User: The target is a DUF559 domain-containing protein from Phascolarctobacterium: MFNNLSDRATKNFAKKLRRAMTKQEKHLWYDFLQKHRCKWYKQKPIGKYIADFYCGHVKLIVELDGSQHYEDKHAKYDERRTAYFNDLGITVIRFPNNAIDKNFNSVCDEIEKVVSALELIMKT

The starting binder is a nanobody: QLQLVESGGGLVQAGGSMRLSCAASGFTFVYPMGWHRQAPGKQRELVAKIILDDTNYDDSVKGRFTISRDNTKNTVYLQMNSLKVEDTAVYYCAATTSLLSDDFDYWGQGTQVTVSS

Structure prediction before any mutation:
Amino acid sequence: MFNNLSDRATKNFAKKLRRAMTKQEKHLWYDFLQKHRCKWYKQKPIGKYIADFYCGHVKLIVELDGSQHYEDKHAKYDERRTAYFNDLGITVIRFPNNAIDKNFNSVCDEIEKVVSALELIMKT
Amino acid sequence: QLQLVESGGGLVQAGGSMRLSCAASGFTFVYPMGWHRQAPGKQRELVAKIILDDTNYDDSVKGRFTISRDNTKNTVYLQMNSLKVEDTAVYYCAATTSLLSDDFDYWGQGTQVTVSS
């Protein structure tokens, strides 16, 4: 009942997420994260931000960045965003979009290494 | 916020050894970290990088320098052996949250290493 009244806002939010995905985000999702041994979420709302990809198993966010040549203002936004997630116990790692385009297998390998390393820390 | 503080630099005789330390606060061990150096009149250059357990070195220091990490102290080290006068430089600790990027986002203030003949 009440879920139906909230469905309009949820449906509009999900529709925005689908429209927001870049070519590189689609590549990473469909060709790796969706098939990964851990459960991933795309376009995941967490507090006041929307994470590109989230793995709840190890509390890891993966984000794709369009350029490493952004101004200092963009760097400060990323710092605030990362600090926000870190305060929630969530690790954030990023990859440049050109790594998806040119070094996709390496991106997948690095994600697996980070997930495995975080899993090890959880057991200790 | 991520903060990097180097220590351990100073004056050393050629052929000697020195260990640099980088205390990293406010982040997890999964972020790539590295050491760069800048000699007088030269551009800053990557010397060594560590990502989790993987290490990479510039050819000029391979076999002489070792990067390592102590996750319990949140500290990255650069062990420098068989030092040469051309190793004289300001050494900077650096880190990034962007994996497979050529750029590092966070930098320490640097520590001077001077190798005398």
């Amino acid at each position: 009942m009440f879920n139906n009244l909230s469905d309009r806002a949820t449906k509009n939010f999900a529709k925005k997420l689908r429209r927001a995905m870049t070519k590189q985000e689609k590549h990473l999702w469909y060709d790796f994260l969706q098939k990964h041994r851990c459960k991933w979420y795309k376009q995941k709302p967490i507090g006041k931000y929307i994470a590109d990809f989230y793995c709840g198993h190890v509390k890891l966010i993966v984000e794709l960045d369009g350029s490493q040549h952004y101004e200092d203002k963009h760097a400060k936004y990323d710092e605030r965003r990362t600090a926000y997630f870190n305060d929630l116990g969530i690790t954030v790692i990023r990859f440049p979009n050109n790594a998806i385009d040119k070094n996709f297998n390496s991106v997948c390998d690095e994600i697996e290494k980070v997930v495995s390393a975080l899993e090890l820390i959880m057991k200790t | 916020q991520l903060q990097l503080v180097e220590s351990g630099g100073g004056l050393v005789q050629a052929g000697g050894s020195m260990r640099l330390s980088c205390a990293a606060s406010g982040f997890t061990f999964v972020y790539p970290m590295g050491w760069h150096r800048q000699a007088p009149g030269k551009q800053r250059e990557l010397v060594a990088k560590i990502i989790l357990d993987d290490t990479n070195y510039d050819d000029s220091v391979k076999g002489r320098f070792t990067i390592s990490r102590d996750n319990t102290k949140n500290t990255v080290y650069l062990q420098m052996n068989s030092l040469k006068v051309e190793d004289t430089a300001v050494y900077y600790c650096a880190a990034t949250t962007s994996l497979l990027s050529d750029d590092f986002d966070y930098w320490g203030q640097g520590t001077q290493v001077t190798v005398s003949s």

Where do they meet?

Expert: The site spans the target's strand around Thr91 to Pro96 and nearby helices. The binder's CDR3 pairs with that strand, CDR1 touches it and the helix bearing Val114 and Leu118, and CDR2 lies by target Lys113. Numbering is sequential along each chain, without an antibody scheme. All structures and binding effects here are computed, with no experimental test.

User: With the starting design as the reference, what do L99V and L100D do together?

Expert: Predicted binding is greatly reduced. In the reference's CDR3, Leu99 rests on target Ile93 and Phe95, while Leu100 nestles among target Phe95, Ala99, Ser106, Val107 and Glu110. The variant cannot be placed reliably. A carboxylate may suit this greasy spot beside Glu110 poorly, but the two edits are not separated.

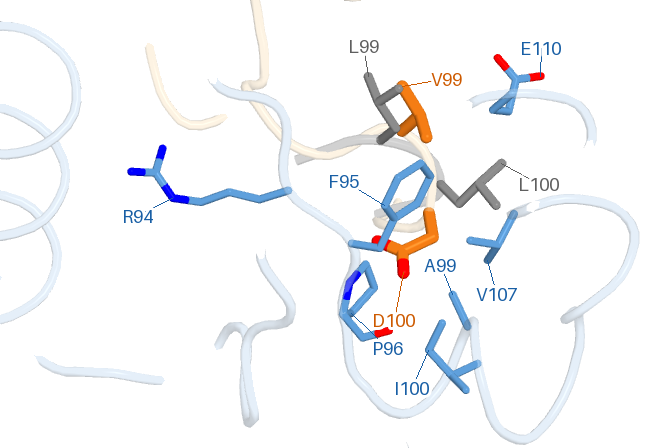
L99V and L100D are overlaid on the reference pose near target Phe95 and Glu110, with old side chains gray, new ones orange and target residues blue. These views use one predicted model apiece and draw its polar contacts as dashes; the text counts only contacts that most of the models share.

User: What about L100F alone?

Expert: This variant is less likely to bind, by the model, and its position is uncertain. Phenylalanine keeps the hydrophobic character, so the space beside target Phe95 and Val107 may fit a branched chain better than a flat ring.

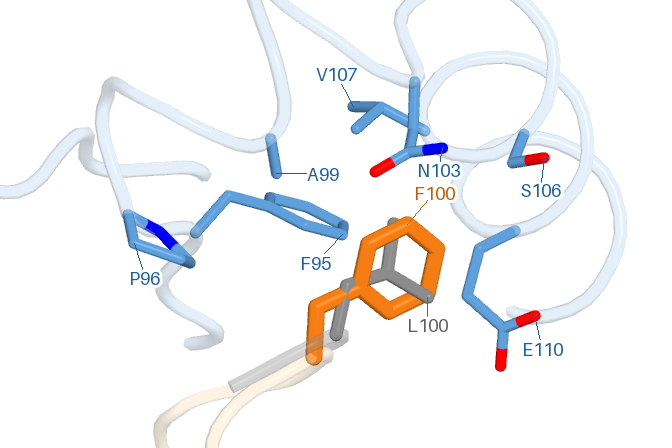
L100F is shown with target Phe95, Ser106, Val107 and Glu110.

User: And L100Y?

Expert: The modelled interaction gets much weaker, with no dependable pose. Tyrosine adds a hydroxyl to the ring, plausibly combining awkward bulk with a polar group that is costly to bury.

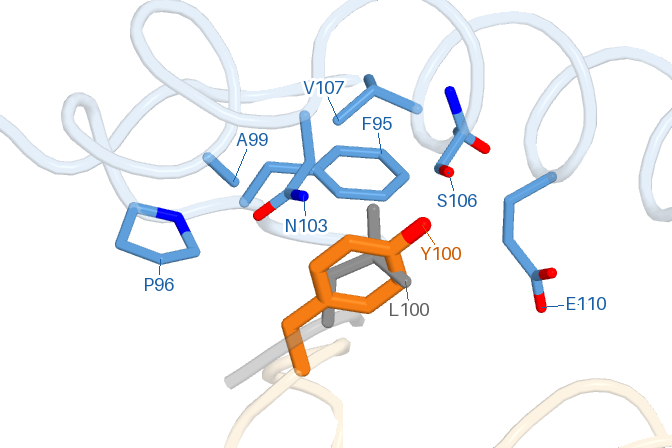
L100Y appears beside target Phe95, Val107 and Glu110.

User: How does L100N fare?

Expert: Predicted binding falls sharply, and no clear complex emerges. Asparagine is near leucine in size but polar, suggesting that this position needs hydrophobicity as well as shape. The binder keeps Leu100.

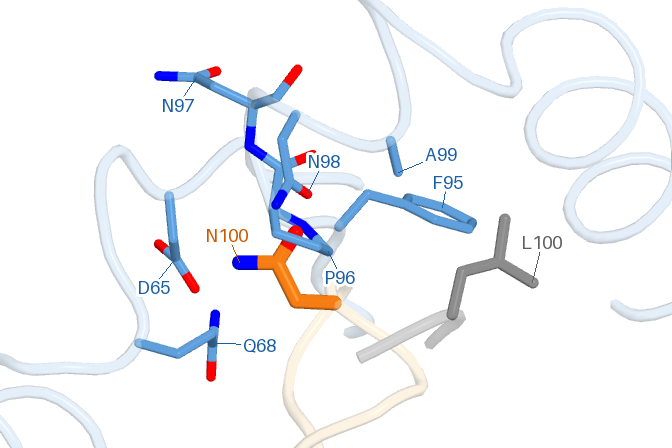
L100N is laid onto the reference pose, with target Phe95, Pro96 and Asn97.

User: What happens with Y31L and S101Y?

Expert: The model makes this pair far less likely to bind. Tyr31 in CDR1 lies against target Val92 and Ile93 and hydrogen-bonds to the Val92 backbone, whereas Ser101 in CDR3 only grazes target Pro96. Losing one ring or adding the other could be responsible, and there is no trustworthy pose to consult.

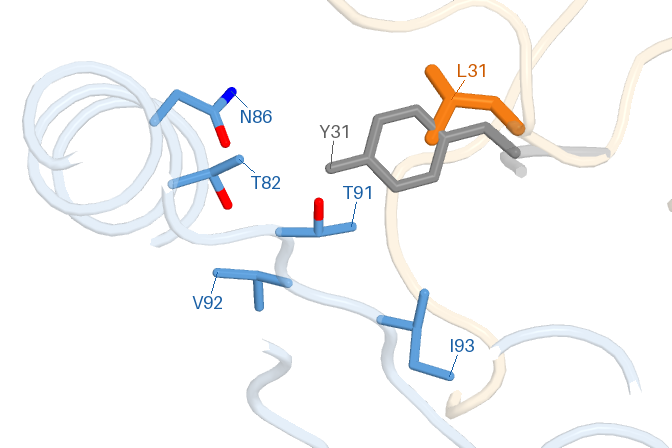
Y31L is superimposed on the reference pose near target Thr91, Val92 and Ile93.

User: What does T28N do?

Expert: Predicted binding is improved, and this variant becomes the reference. Thr28 in CDR1 hardly reaches target Thr91, but Asn28 sits against it and forms a hydrogen bond, probably because the amide extends farther. Binder Tyr31 also gains contact with Thr91.

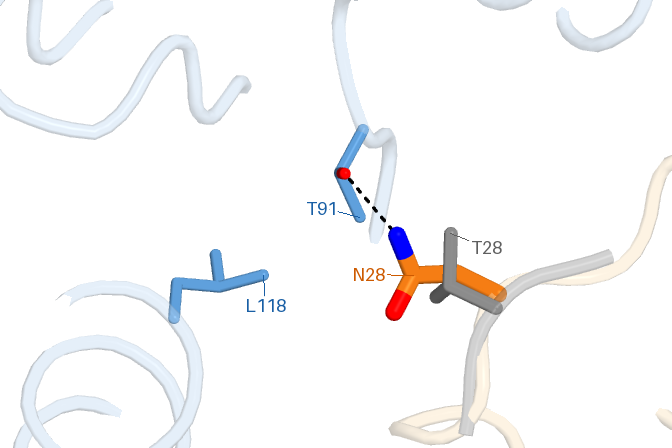
T28N is shown with target Thr91 and Leu118.

User: How about Y31A with T97D?

Expert: The modelled interaction weakens greatly, leaving no reliable placement. Alanine removes the binder's Tyr31 ring from the target strand. Thr97 in CDR3 pairs backbone to backbone with target Arg94 and makes a further hydrogen bond to it. Aspartate might seem a natural partner for arginine, but its own effect cannot be read from this pair.

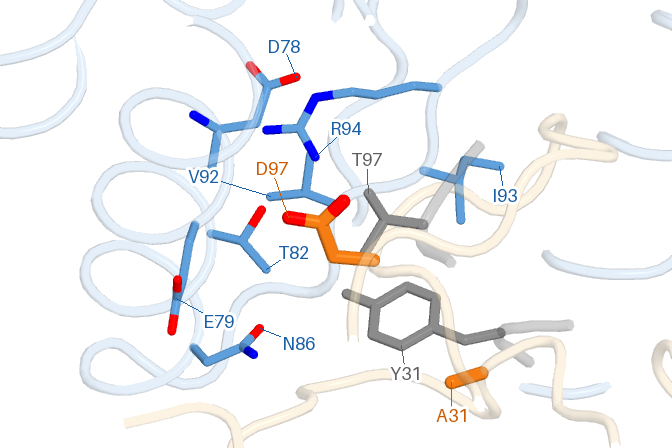
Y31A and T97D are overlaid on the reference pose near target Val92 and Arg94.

User: And T97D with L100F?

Expert: Binding is far less likely, by the model, and the pose is unresolved. Both edits alter the CDR3 contacts around target Arg94 and Phe95. L100F is already unfavorable alone, and the target's nearby Asp78 and Glu79 might repel an aspartate.

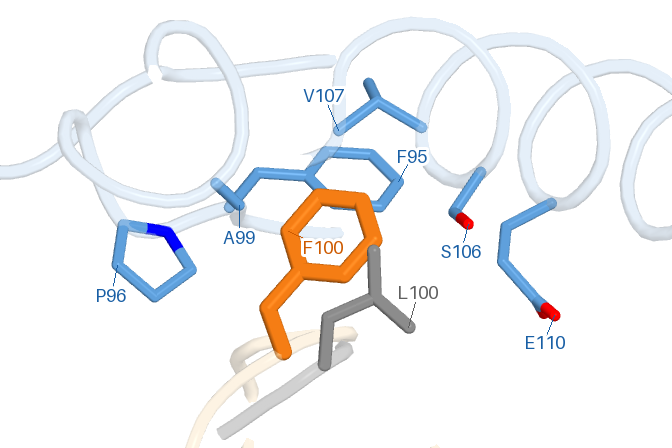
L100F is placed on the reference pose among target Phe95, Val107 and Glu110.

User: What comes of L52E?

Expert: Predicted binding drops steeply. Leu52 in CDR2 leans on target Lys113. Glutamate could in principle form a salt bridge there, yet the variant finds no convincing pose. The useful contact may be with lysine's hydrocarbon stem.

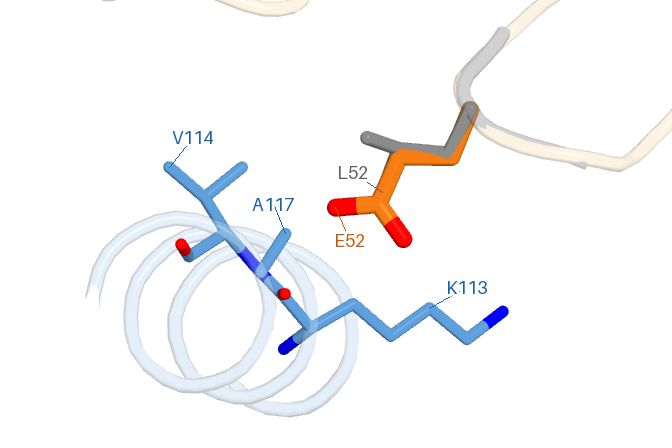
L52E is laid onto the reference pose beside target Lys113, Val114 and Ala117.

User: What about S98Y?

Expert: The modelled interaction gets much stronger, so Tyr98 joins Asn28 in the reference. Serine at this CDR3 position only brushes target Arg94, Phe95 and Pro96. Tyrosine lies against all of them and reaches target Asp65, apparently covering surface that serine leaves unused.

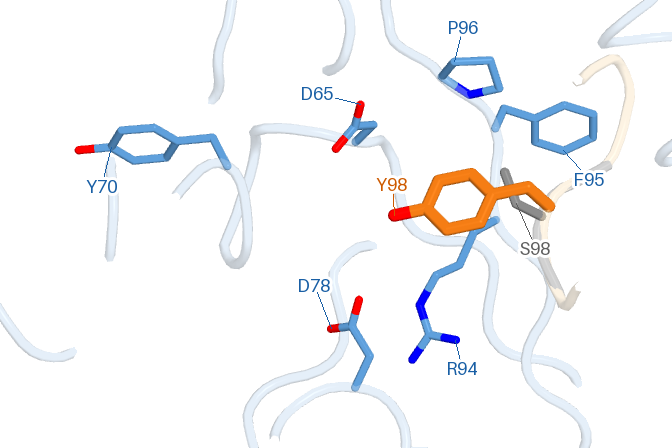
S98Y is shown with target Asp65, Arg94, Phe95 and Pro96.

User: How does T97I fare?

Expert: Predicted binding is greatly reduced. Binder Ile97 keeps the backbone pairing with target Arg94 and rests against it, but loses the additional hydrogen bond, suggesting that threonine's hydroxyl matters. Farther away, binder Leu2, Gly26 and Asn28 lose contacts with target Thr82, Asn86 and Thr91, respectively.

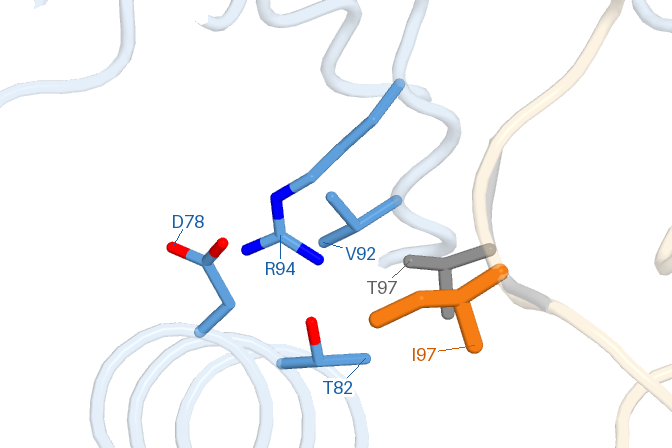
T97I appears with target Asp78, Thr82, Val92 and Arg94.

User: What do F29H and V30S do?

Expert: Together they make binding much less likely, by the model. In CDR1, His29 retains phenylalanine's contacts with target Ala117 and Ile121 but loses Leu118. Ser30 merely skims target Val114 and Leu118, where valine sits snugly. Binder Tyr31 gains a hydrogen bond to target Asn86 but leaves Ile93. Poorer cover of the hydrophobic helix face is a plausible cause, though neither edit is isolated.

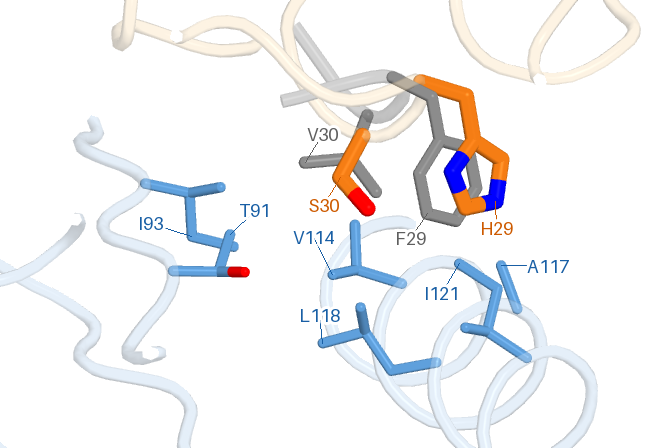
F29H and V30S are shown with target Val114, Ala117, Leu118 and Ile121.

User: And F29S with Y98R?

Expert: Predicted binding improves, and both edits enter the reference. The contacts do not explain why. Binder Ser29 gives up phenylalanine's helix packing and scarcely meets target Ile121, while Arg98 trades tyrosine's broad contact for a light touch on target His69 and Arg94. Neither edit can be credited separately.

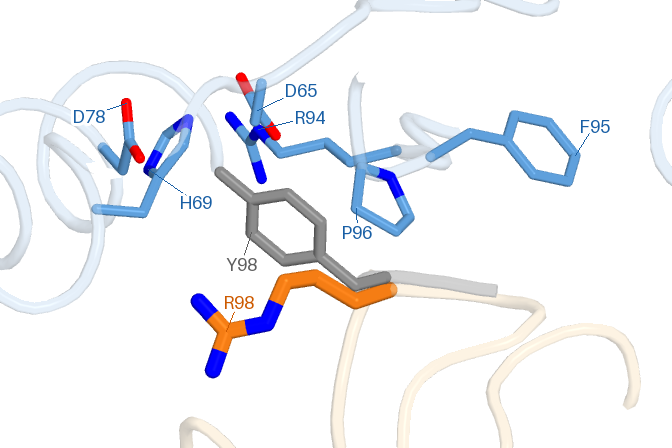
Y98R is shown near target Asp65, His69 and Arg94.

User: What happens with I51T and R98Y?

Expert: The modelled interaction gets stronger, making this the reference. The restored Tyr98 lies against target Asp65, Arg94 and Phe95 and now hydrogen-bonds to Asp65. Binder Asp53 also gains a salt bridge with target Lys113. Position 51 in CDR2 has no lasting target contact before or after, so tyrosine offers the more visible explanation, but Thr51 could contribute indirectly.

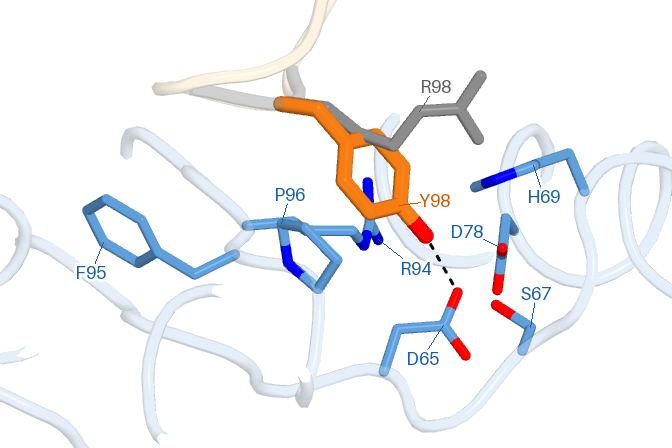
R98Y appears among target Asp65, Arg94 and Phe95.

User: What does V30Y do?

Expert: This variant is far less likely to bind, by the model. Tyr30 keeps valine's contacts with target Val114 and Leu118 and adds Thr91 and Ala117. However, binder Asn28 loses its hydrogen bond to Thr91, Tyr31 loses its contact there, and binder Asp53 approaches the like-charged target Glu110. The larger ring may displace its neighbors.

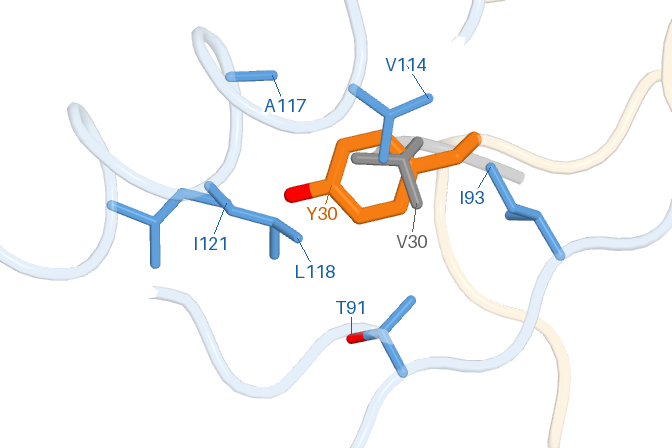
V30Y is shown with target Thr91, Val114, Ala117 and Leu118.

User: How about G26R with Y106M?

Expert: Predicted binding is much reduced. In CDR1, Arg26 forms a salt bridge with target Asp87 in place of glycine's backbone hydrogen bond to Asn86. In CDR3, Met106 loses tyrosine's contact with target Glu79. The hydrogen bonds from binder Asn28 and Tyr98 also disappear. The new charge pair seemingly cannot offset these losses, which could stem from either edit.

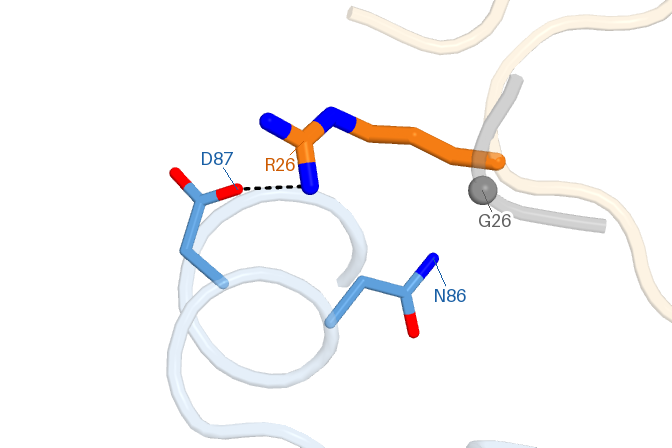
G26R is shown beside target Asn86 and Asp87.

User: And Y31S with Y98F?

Expert: The modelled interaction becomes far weaker. Binder Ser31 has no stable contact where tyrosine holds target Thr91 and Val92. Phe98 still covers target Asp65, Arg94 and Phe95 and adds Pro96, but lacks the hydroxyl that bonds to Asp65. Binder Asn28 shifts its hydrogen bond from target Thr91 to the Val92 backbone. Either missing tyrosine could account for the decline.

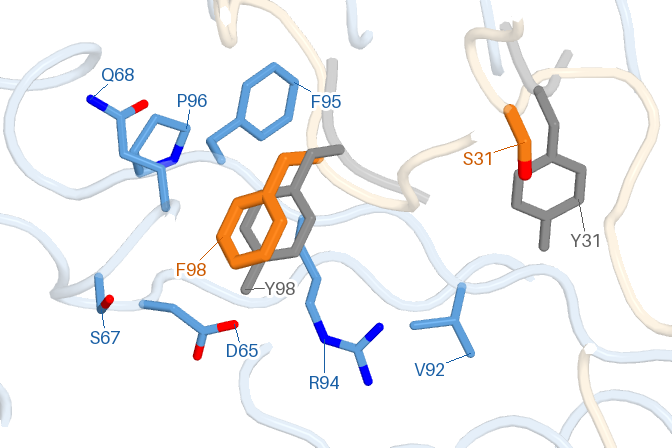
Y31S and Y98F appear with target Asp65, Val92, Arg94 and Phe95.

User: Which design comes out best overall?

Expert: The variant carrying T28N, F29S, I51T and S98Y has greatly improved predicted binding over the start, with a confidently modelled interface. Its sequence is: QLQLVESGGGLVQAGGSMRLSCAASGFNSVYPMGWHRQAPGKQRELVAKITLDDTNYDDSVKGRFTISRDNTKNTVYLQMNSLKVEDTAVYYCAATTYLLSDDFDYWGQGTQVTVSS

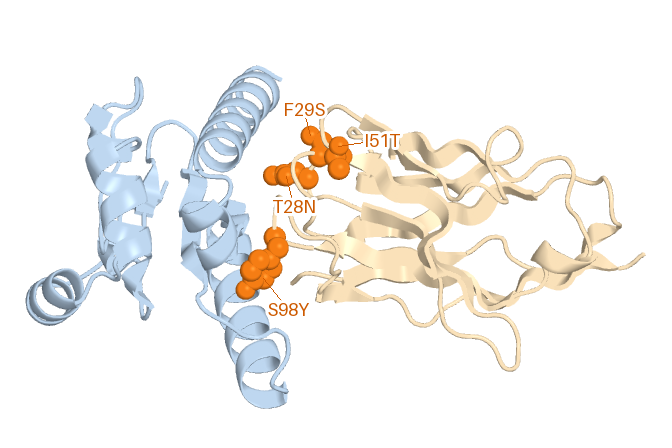
The whole final complex shows the target in pale blue and the binder in pale orange, with side chains that differ from the start as orange spheres.

User: What does this target want from a binder?

Expert: The predictions favor a CDR3 that pairs with the target's Arg94 backbone through positions 97 and 99. They prefer threonine's small, hydrogen-bonding side chain at 97, tyrosine at 98 reaching target Asp65, and leucine at 100 between target Phe95 and the helix. Binder Leu99 adds hydrophobic contact with target Ile93 and Phe95.

In CDR1, they favor Asn28 bonding to target Thr91 and a compact Val30 against target Val114 and Leu118. Binder Tyr31 seems worth keeping on the strand, though it is only changed alongside other edits, and position 29 need not be aromatic. In CDR2, the favored design has Leu52 against target Lys113, with Asp53 supplying the opposite charge.

The predictions disfavor aromatic or polar replacements at binder position 100, isoleucine at 97, a bulky ring at 30 and glutamate at 52. They also caution against adding a contact or salt bridge at the expense of existing hydrogen bonds.